The binder covers a largely helical surface near the N-terminus of a pyridoxamine 5'-phosphate oxidase family protein from Varibaculum, together with adjoining strand and loop residues. It is an antibody Fv, and its heavy chain (HC) and light chain (LC) are each numbered sequentially rather than by an antibody scheme. All structures and effects on binding are computed by a model, not measured.

Target sequence: MTIPVPLYRLPEAMACFNSASLITLPYGAHVKVHTVDPILEDGRLVIRNARDSALRNGAANPNVTLIWQSPYPHGWSLVVDGQAWANGPNLMIDYESGILHRPRYHNDGPQWVWQDGERPPQ

Starting Fv: VH: QITLKESGPTLVKPTQTLTLTCTFSGFSMETDKMGLSWIRQPPGKALEWLASIYSNDIKYNNPSLKSRLTVTKDTSKNQVVLTMTNMDPVDTATYYCARLGAIFEETHGFDIWGQGTLVTVSS VL: DIQMTQSPSSLSTSVGDRVTITCRASQDISDFLAWYQQKPGKAPKLLIYAADKLYSGVASRFSGSGSGTDFTFTISSLQPEDVATYFCQQDLKLPLTFGQGTKLEIK

Structure prediction before any mutation:
Amino acid sequence: MTIPVPLYRLPEAMACFNSASLITLPYGAHVKVHTVDPILEDGRLVIRNARDSALRNGAANPNVTLIWQSPYPHGWSLVVDGQAWANGPNLMIDYESGILHRPRYHNDGPQWVWQDGERPPQ
Amino acid sequence: QITLKESGPTLVKPTQTLTLTCTFSGFSMETDKMGLSWIRQPPGKALEWLASIYSNDIKYNNPSLKSRLTVTKDTSKNQVVLTMTNMDPVDTATYYCARLGAIFEETHGFDIWGQGTLVTVSS
Amino acid sequence: DIQMTQSPSSLSTSVGDRVTITCRASQDISDFLAWYQQKPGKAPKLLIYAADKLYSGVASRFSGSGSGTDFTFTISSLQPEDVATYFCQQDLKLPLTFGQGTKLEIK
Repeated sequence: MTIPVPLYRLPEAMACFNSASLITLPYGAHVKVHTVDPILEDGRLVIRNARDSALRNGAANPNVTLIWQSPYPHGWSLVVDGQAWANGPNLMIDYESGILHRPRYHNDGPQWVWQDGERPPQ
Repeated sequence: QITLKESGPTLVKPTQTLTLTCTFSGFSMETDKMGLSWIRQPPGKALEWLASIYSNDIKYNNPSLKSRLTVTKDTSKNQVVLTMTNMDPVDTATYYCARLGAIFEETHGFDIWGQGTLVTVSS
Repeated sequence: DIQMTQSPSSLSTSVGDRVTITCRASQDISDFLAWYQQKPGKAPKLLIYAADKLYSGVASRFSGSGSGTDFTFTISSLQPEDVATYFCQQDLKLPLTFGQGTKLEIK
């Protein structure tokens, strides 16, 4: 199940998650993945004091993806594609698109379905 | 049973600062992961989005109003507050607070509105 | 900023008639468009979201269609209580922007 997320609703979606994984694309190598805590400032995603490799990769190839995972099995994921550039120590990301995604019919998942608008069982 | 209610002064003088409070009930901004927005309507004119604030304290202001706007929340009181500096007669409008529908329910609009409060700016 | 342009600005028609209102966005907004009804002295009411989806509790005579830049709002059979101003709103990007509205009256 996939729900498109417009930028103005991104803060609402992000509030349901914890840290994200940043995916950057180095030349001639496997993708680089960093755990990050992006913030929204003035309609842009900002990763403050990003790792040097994230800054180099984002500057060389601006196509980046952020993924937030639910802490619960087969919960919602938030996936954001954007265009990155370095601003000093920070990685700036212009939002292109975002989705909330959950594999509704995944055969290796739990049998129950929950909604992230509801509090999960503890 | 979800309600939003705007409160504050109905008359302000030019150059004064306007402070409006939106008091909400029937949902929790923190628990239900919701945002609130301020939207105004000058008499006989189109609606204008002013500002939004979300449960994670992320805030947006309409750039046409530059830094005149401040939006804050007090979730323990179920309140969101708009502060607008340097009021001018052109800012005379009905001011609404409005809720965004839950993100996981695919709603893409302002589904709950307050009744609005008319603010007149004149000498 | 994304500009929203409605047509017509006002409309006068008879009970039972089909009403059509259009909205054009200055850039592609996919289906991120809502339609509102506003009666004098009242807050707006959400009727249609995501271009064509009926909000809960809204009468089935209201419908929407379109994608990209061109959108249509329809009342299949005008009722007396439908006298109001109707406007579209793009909800893709900030600043959120609204159409100027279409005032609907009964002859």

In the starting complex, target Y8 is surrounded by LC D91, L94 and L96 and by HC L100, while target R9 hydrogen-bonds to the backbone of CDR-H3. CDR-H2 gathers around target P11, and LC F32 lies against target P4 and P6.

LC L96T, in CDR-L3, is predicted to be neutral relative to the starting design. Leucine rests against target Y8, whereas the shorter threonine makes no lasting contact. Elsewhere, two backbone hydrogen bonds disappear, but HC Y60 picks up target L7 and Y8, and HC K66 forms a salt bridge with target D42. These gains may offset the losses. Leucine is retained.

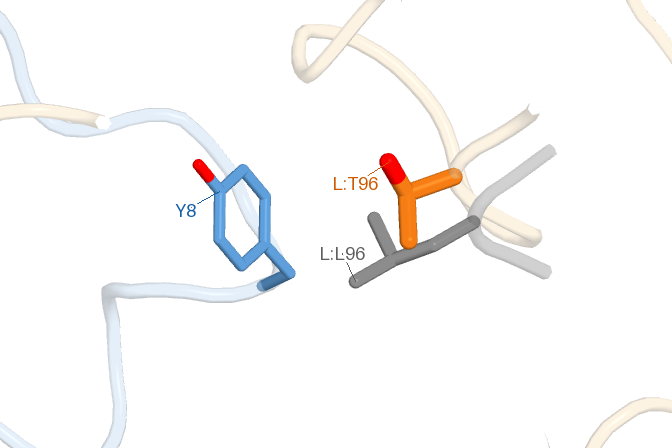
LC L96T beside target Y8, with the old side chain in gray, the new one in orange and the target in blue. Dashes in these pictures mark polar contacts in a single prediction; the text goes by what most predictions agree on, which may be fewer bonds.

HC T31W ranks higher than the starting design. Threonine at this CDR-H1 position has no stable partner, and the much larger tryptophan just grazes R119 in a target loop. The extra reach may help, although so light a contact is a thin explanation. This mutant becomes the best design so far.

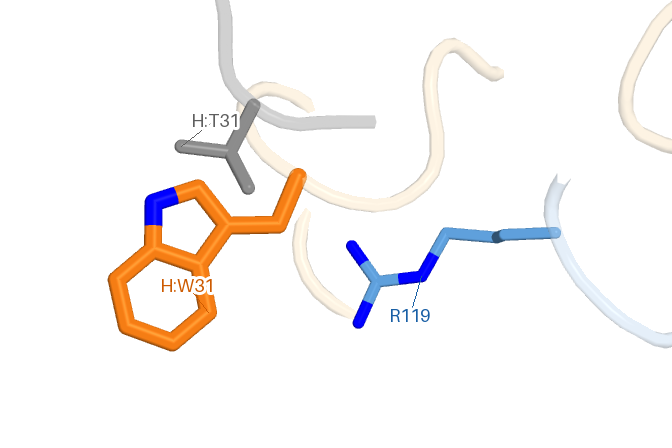
HC T31W with target R119.

HC I103S, in CDR-H3, is predicted to be severely damaging. Isoleucine lies against target R9, E12, A13 and L100, and its backbone hydrogen-bonds to E12. With serine, the Fv cannot be placed reliably on the target, so the new contacts are unknown. A small polar side chain probably cannot fill the space that the branched hydrocarbon occupies. The mutation is dropped.

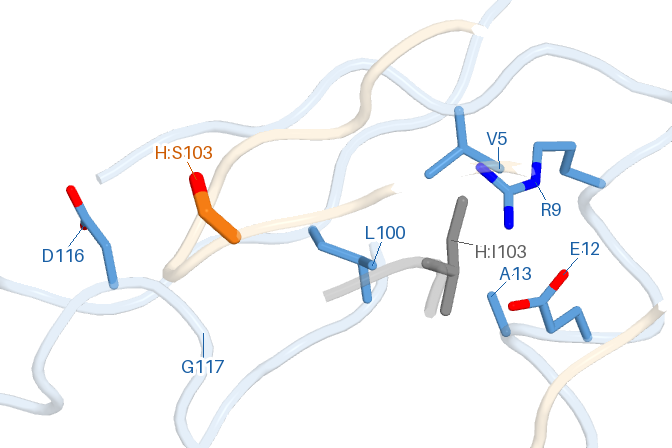
HC I103S laid onto the earlier design's pose, with target residues including R9, E12, A13 and L100.

LC D91T is predicted to be advantageous. In the best design so far, this CDR-L3 aspartate sits against target Y8; the threonine hydrogen-bonds to Y8 through its backbone. HC Y54 gains a hydrogen bond to the Y8 backbone and contact with target P11, and HC K33 reaches target A15, while HC I103 gives up target E12 and A13. Removing a charge beside the aromatic ring may make this site easier to bury. The mutation is carried forward with HC T31W.

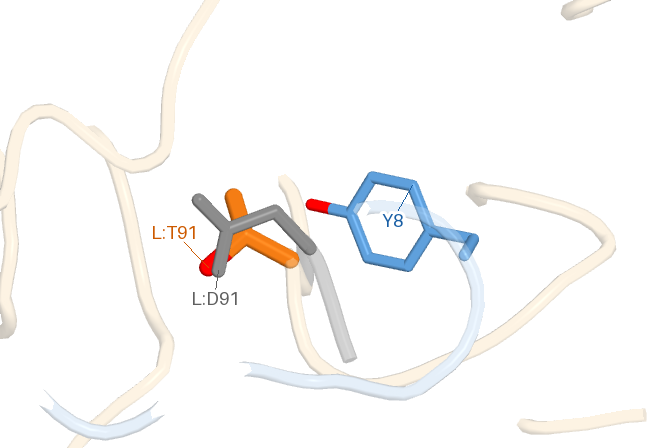
LC D91T next to target Y8.

The CDR-L1 mutant LC F32P ranks far lower than the best design so far. Phenylalanine covers target P4 and P6, and proline keeps neither contact. Aromatic faces pair well with proline rings, so losing that pairing is a likely cause, and proline may also strain the loop. Phenylalanine stays.

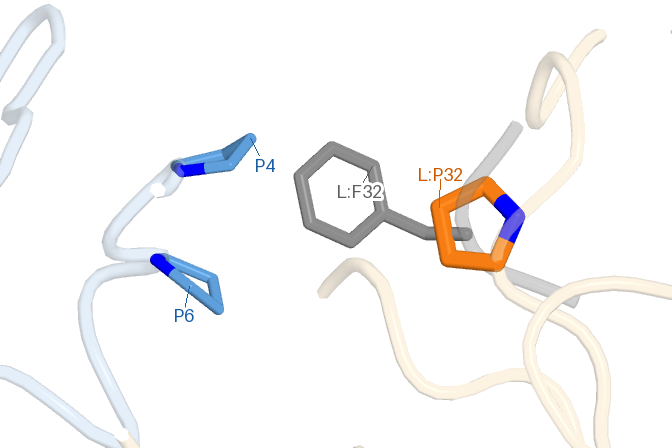
LC F32P with target P4 and P6.

In CDR-H3, HC H108F is predicted to be deleterious. Histidine touches target P6 and hydrogen-bonds to both target R9 and the backbone of target P4. Phenylalanine settles against target I3 and P4, but its ring can form neither bond. The neighbouring HC T107 also loses its backbone bond to R9, and HC Y60 and L100 leave target Y8. The site appears to need the polar ring atoms of histidine, which is kept.

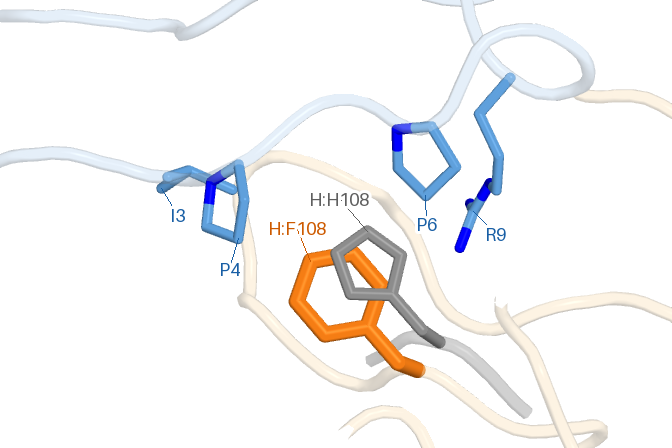
HC H108F among target I3, P4, P6 and R9.

HC A102G, also in CDR-H3, is predicted to be tolerated, with no real change in rank. Alanine and glycine both only brush target R9, and HC Y60 loses its contact with target Y8. The alanine methyl group seems to contribute little, and the best design so far is unchanged.

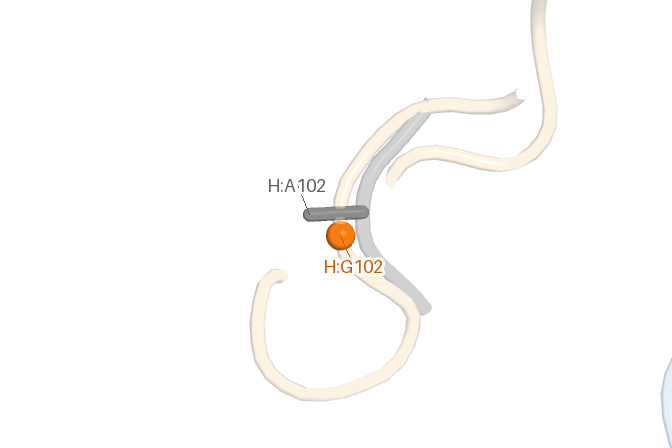
HC A102G, with no target residue near enough to be drawn.

LC L94M is predicted to be strongly deleterious. Both side chains contact target Y8 from CDR-L3, so the local contact does not explain the result. Farther away, HC K33 loses target A15 and C16 and HC Y54 loses its bond to the Y8 backbone, although HC Y60 gains one. Replacing branched leucine with the longer, flexible methionine may shift how the Fv sits. The mutant is set aside.

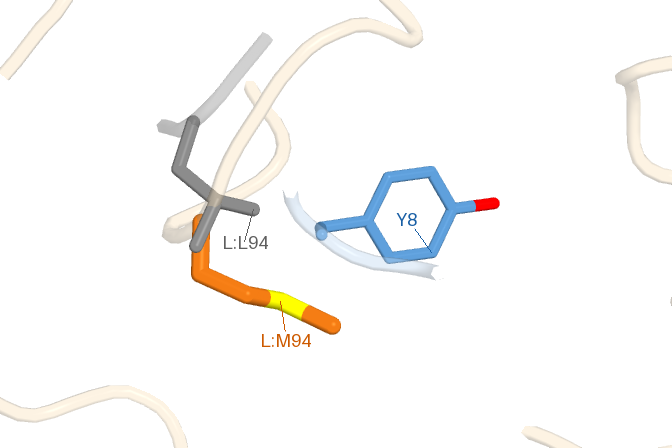
LC L94M beside target Y8.

HC E106I ranks lower than the best design so far. This CDR-H3 glutamate lies along target I3 and P4, while isoleucine only skims I3. Despite a few new contacts elsewhere, HC K33 again leaves target A15 and C16, and HC Y54 loses its hydrogen bond. The longer, more flexible glutamate may fit this strand better, even though its partners there are nonpolar. Glutamate remains.

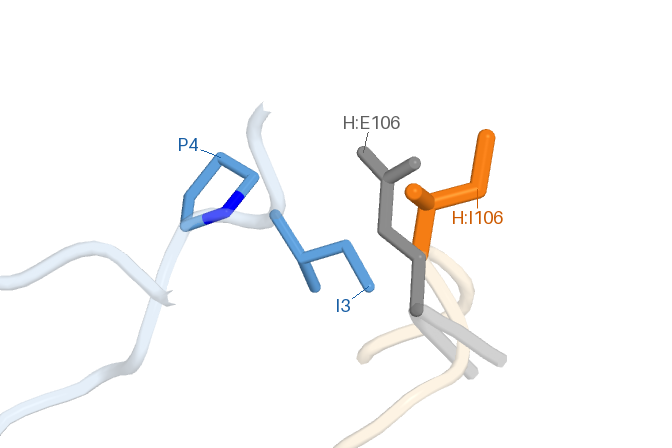
HC E106I with target I3 and P4.

For HC K33G, in CDR-H1, the predicted effect is highly damaging. Lysine lies against A15 and C16 on the target helix, presumably using the hydrocarbon part of its side chain. With glycine the pose changes, leaving this position only faint contacts with target E12, W112 and R119. HC F104 gains target W112 and V113, but CDR-H2 loses contacts with target P11 and L40. Lysine may help hold the HC in register on the helix, and it is retained.

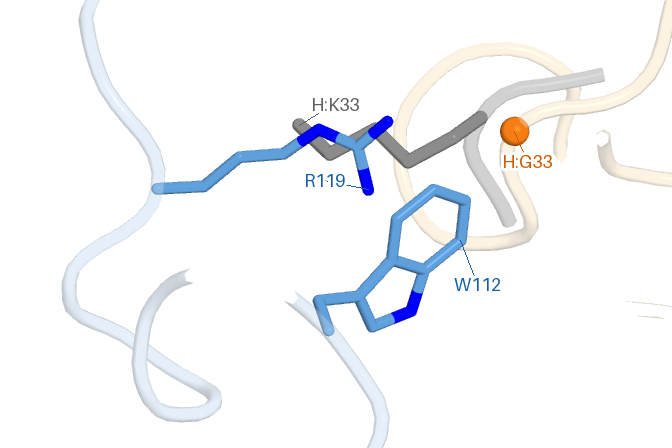
HC K33G near target W112 and R119, with the old binder laid onto the new pose.

HC A102N is predicted to be beneficial. Like alanine, asparagine makes only glancing contact with target R9. HC Y60 loses target Y8, but that also happens in the neutral glycine mutant, so the contacts do not account for the gain. An effect of the polar amide on the shape or solvation of CDR-H3 is possible. The mutation joins HC T31W and LC D91T in the best design so far.

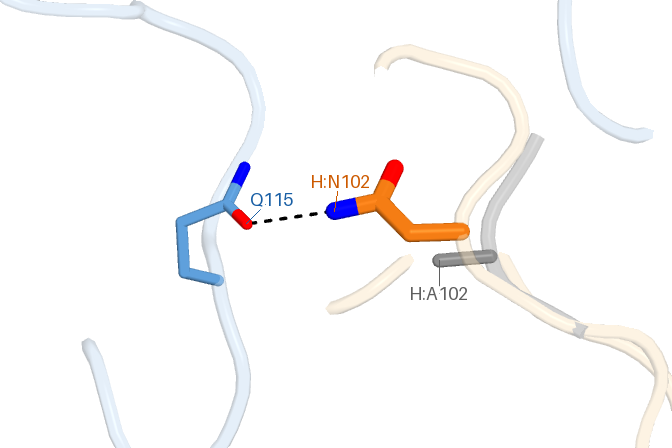
HC A102N with target Q115.

HC E105M, further along CDR-H3, ranks far lower. Either residue makes only marginal contact with target I3, so the cause is probably indirect, perhaps a change in the loop when its charged side chain turns hydrophobic. Some contacts appear, including a backbone hydrogen bond between LC L92 and target L7. However, the HC K33 contacts and the HC Y54 hydrogen bond vanish, as they do with LC L94M and HC E106I. The mutation is not kept.

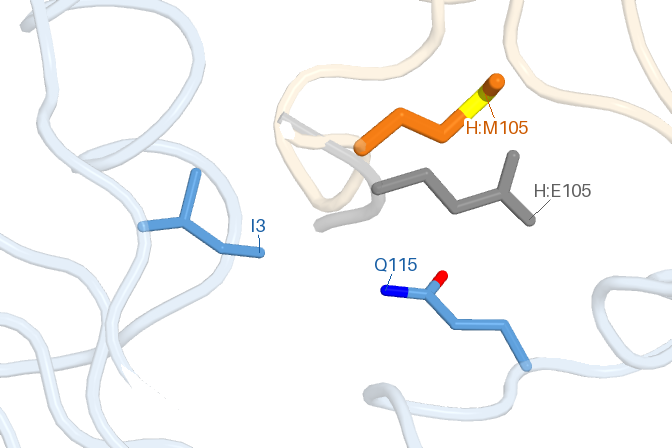
HC E105M with target I3 and Q115.

LC T91V is predicted to be neutral. Valine has nearly the shape of threonine and preserves the backbone hydrogen bond to target Y8; only the packing of HC H108 against target R9 is lost. The threonine hydroxyl therefore looks dispensable, and its advantage over aspartate more likely comes from being compact, branched and uncharged. Threonine stays in place.

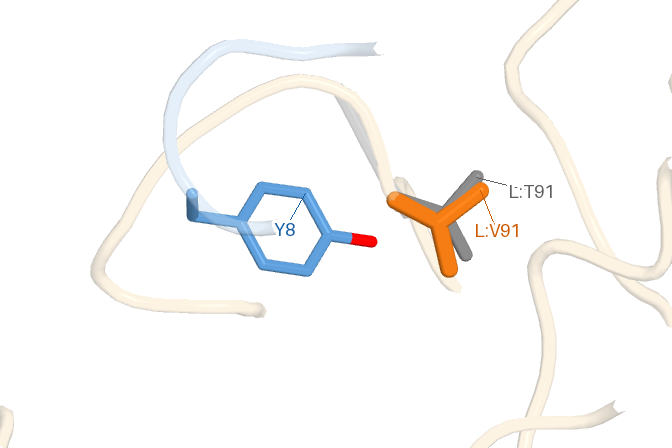
LC T91V next to target Y8.

At the same position, LC T91W is predicted to be very damaging. Tryptophan reaches target P6, but the backbone bond to target Y8 is gone. HC H108 loses P6 and HC E106 loses target P4, while CDR-H2 gains contacts with target L7 and A15. The bulky indole probably crowds CDR-H3 away from the target prolines. Threonine is again retained.

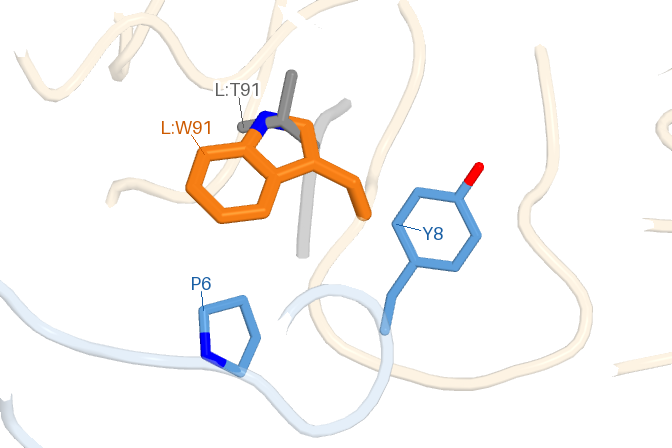
LC T91W with target P6 and Y8.

HC W31K is predicted to be tolerated, ranking level with the best design so far. In that design tryptophan rests on target R119 and P120, whereas lysine has no persistent contact. This argues against that packing as the reason tryptophan outranks threonine. Replacing threonine with a longer side chain might instead suit CDR-H1 itself, but the contacts leave this unresolved. Tryptophan is kept.

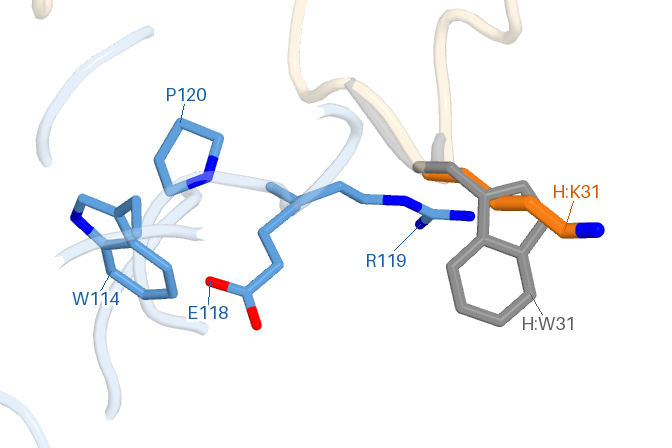
HC W31K with target W114, E118, R119 and P120.

The best design overall carries HC T31W/A102N and LC D91T. It ranks far higher than the starting design, and its interface is predicted with confidence.

Final Fv: VH: QITLKESGPTLVKPTQTLTLTCTFSGFSMEWDKMGLSWIRQPPGKALEWLASIYSNDIKYNNPSLKSRLTVTKDTSKNQVVLTMTNMDPVDTATYYCARLGNIFEETHGFDIWGQGTLVTVSS VL: DIQMTQSPSSLSTSVGDRVTITCRASQDISDFLAWYQQKPGKAPKLLIYAADKLYSGVASRFSGSGSGTDFTFTISSLQPEDVATYFCQQTLKLPLTFGQGTKLEIK

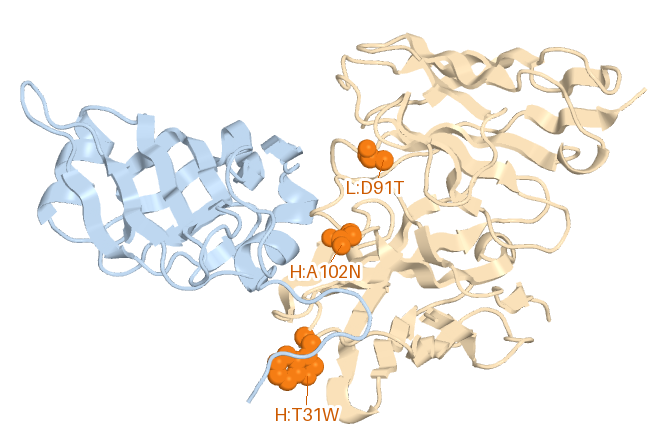
The final complex, with the target in pale blue, the binder in pale orange, and the side chains of HC W31, HC N102 and LC T91 as orange spheres.

Taken together, the predictions favor a binder that encloses target Y8 and R9 and holds the surface on either side. Around Y8, they prefer a compact, uncharged threonine or valine at LC 91 and leucine over methionine at LC 94. Around R9, they favor hydrophobic bulk at HC 103 and a hydrogen-bonding histidine at HC 108, alongside backbone bonds from CDR-H3. The proline-rich stretch from target I3 to P6 is best met by aromatic LC F32 and by HC E106. Along the target helix, the highest-ranked designs keep the long HC K33 side chain on A15 and C16, and HC Y54 bonded to the Y8 backbone.

Asparagine at HC 102, glutamate at HC 105 and tryptophan or lysine at HC 31 are also favored, though direct contacts do not show why, and LC 96 accepts either leucine or threonine. The predictions disfavor shrinking HC K33 or I103, putting proline at LC 32, crowding LC 91 with a large ring, and trading the polar side chains at HC 105, 106 or 108 for hydrophobic ones.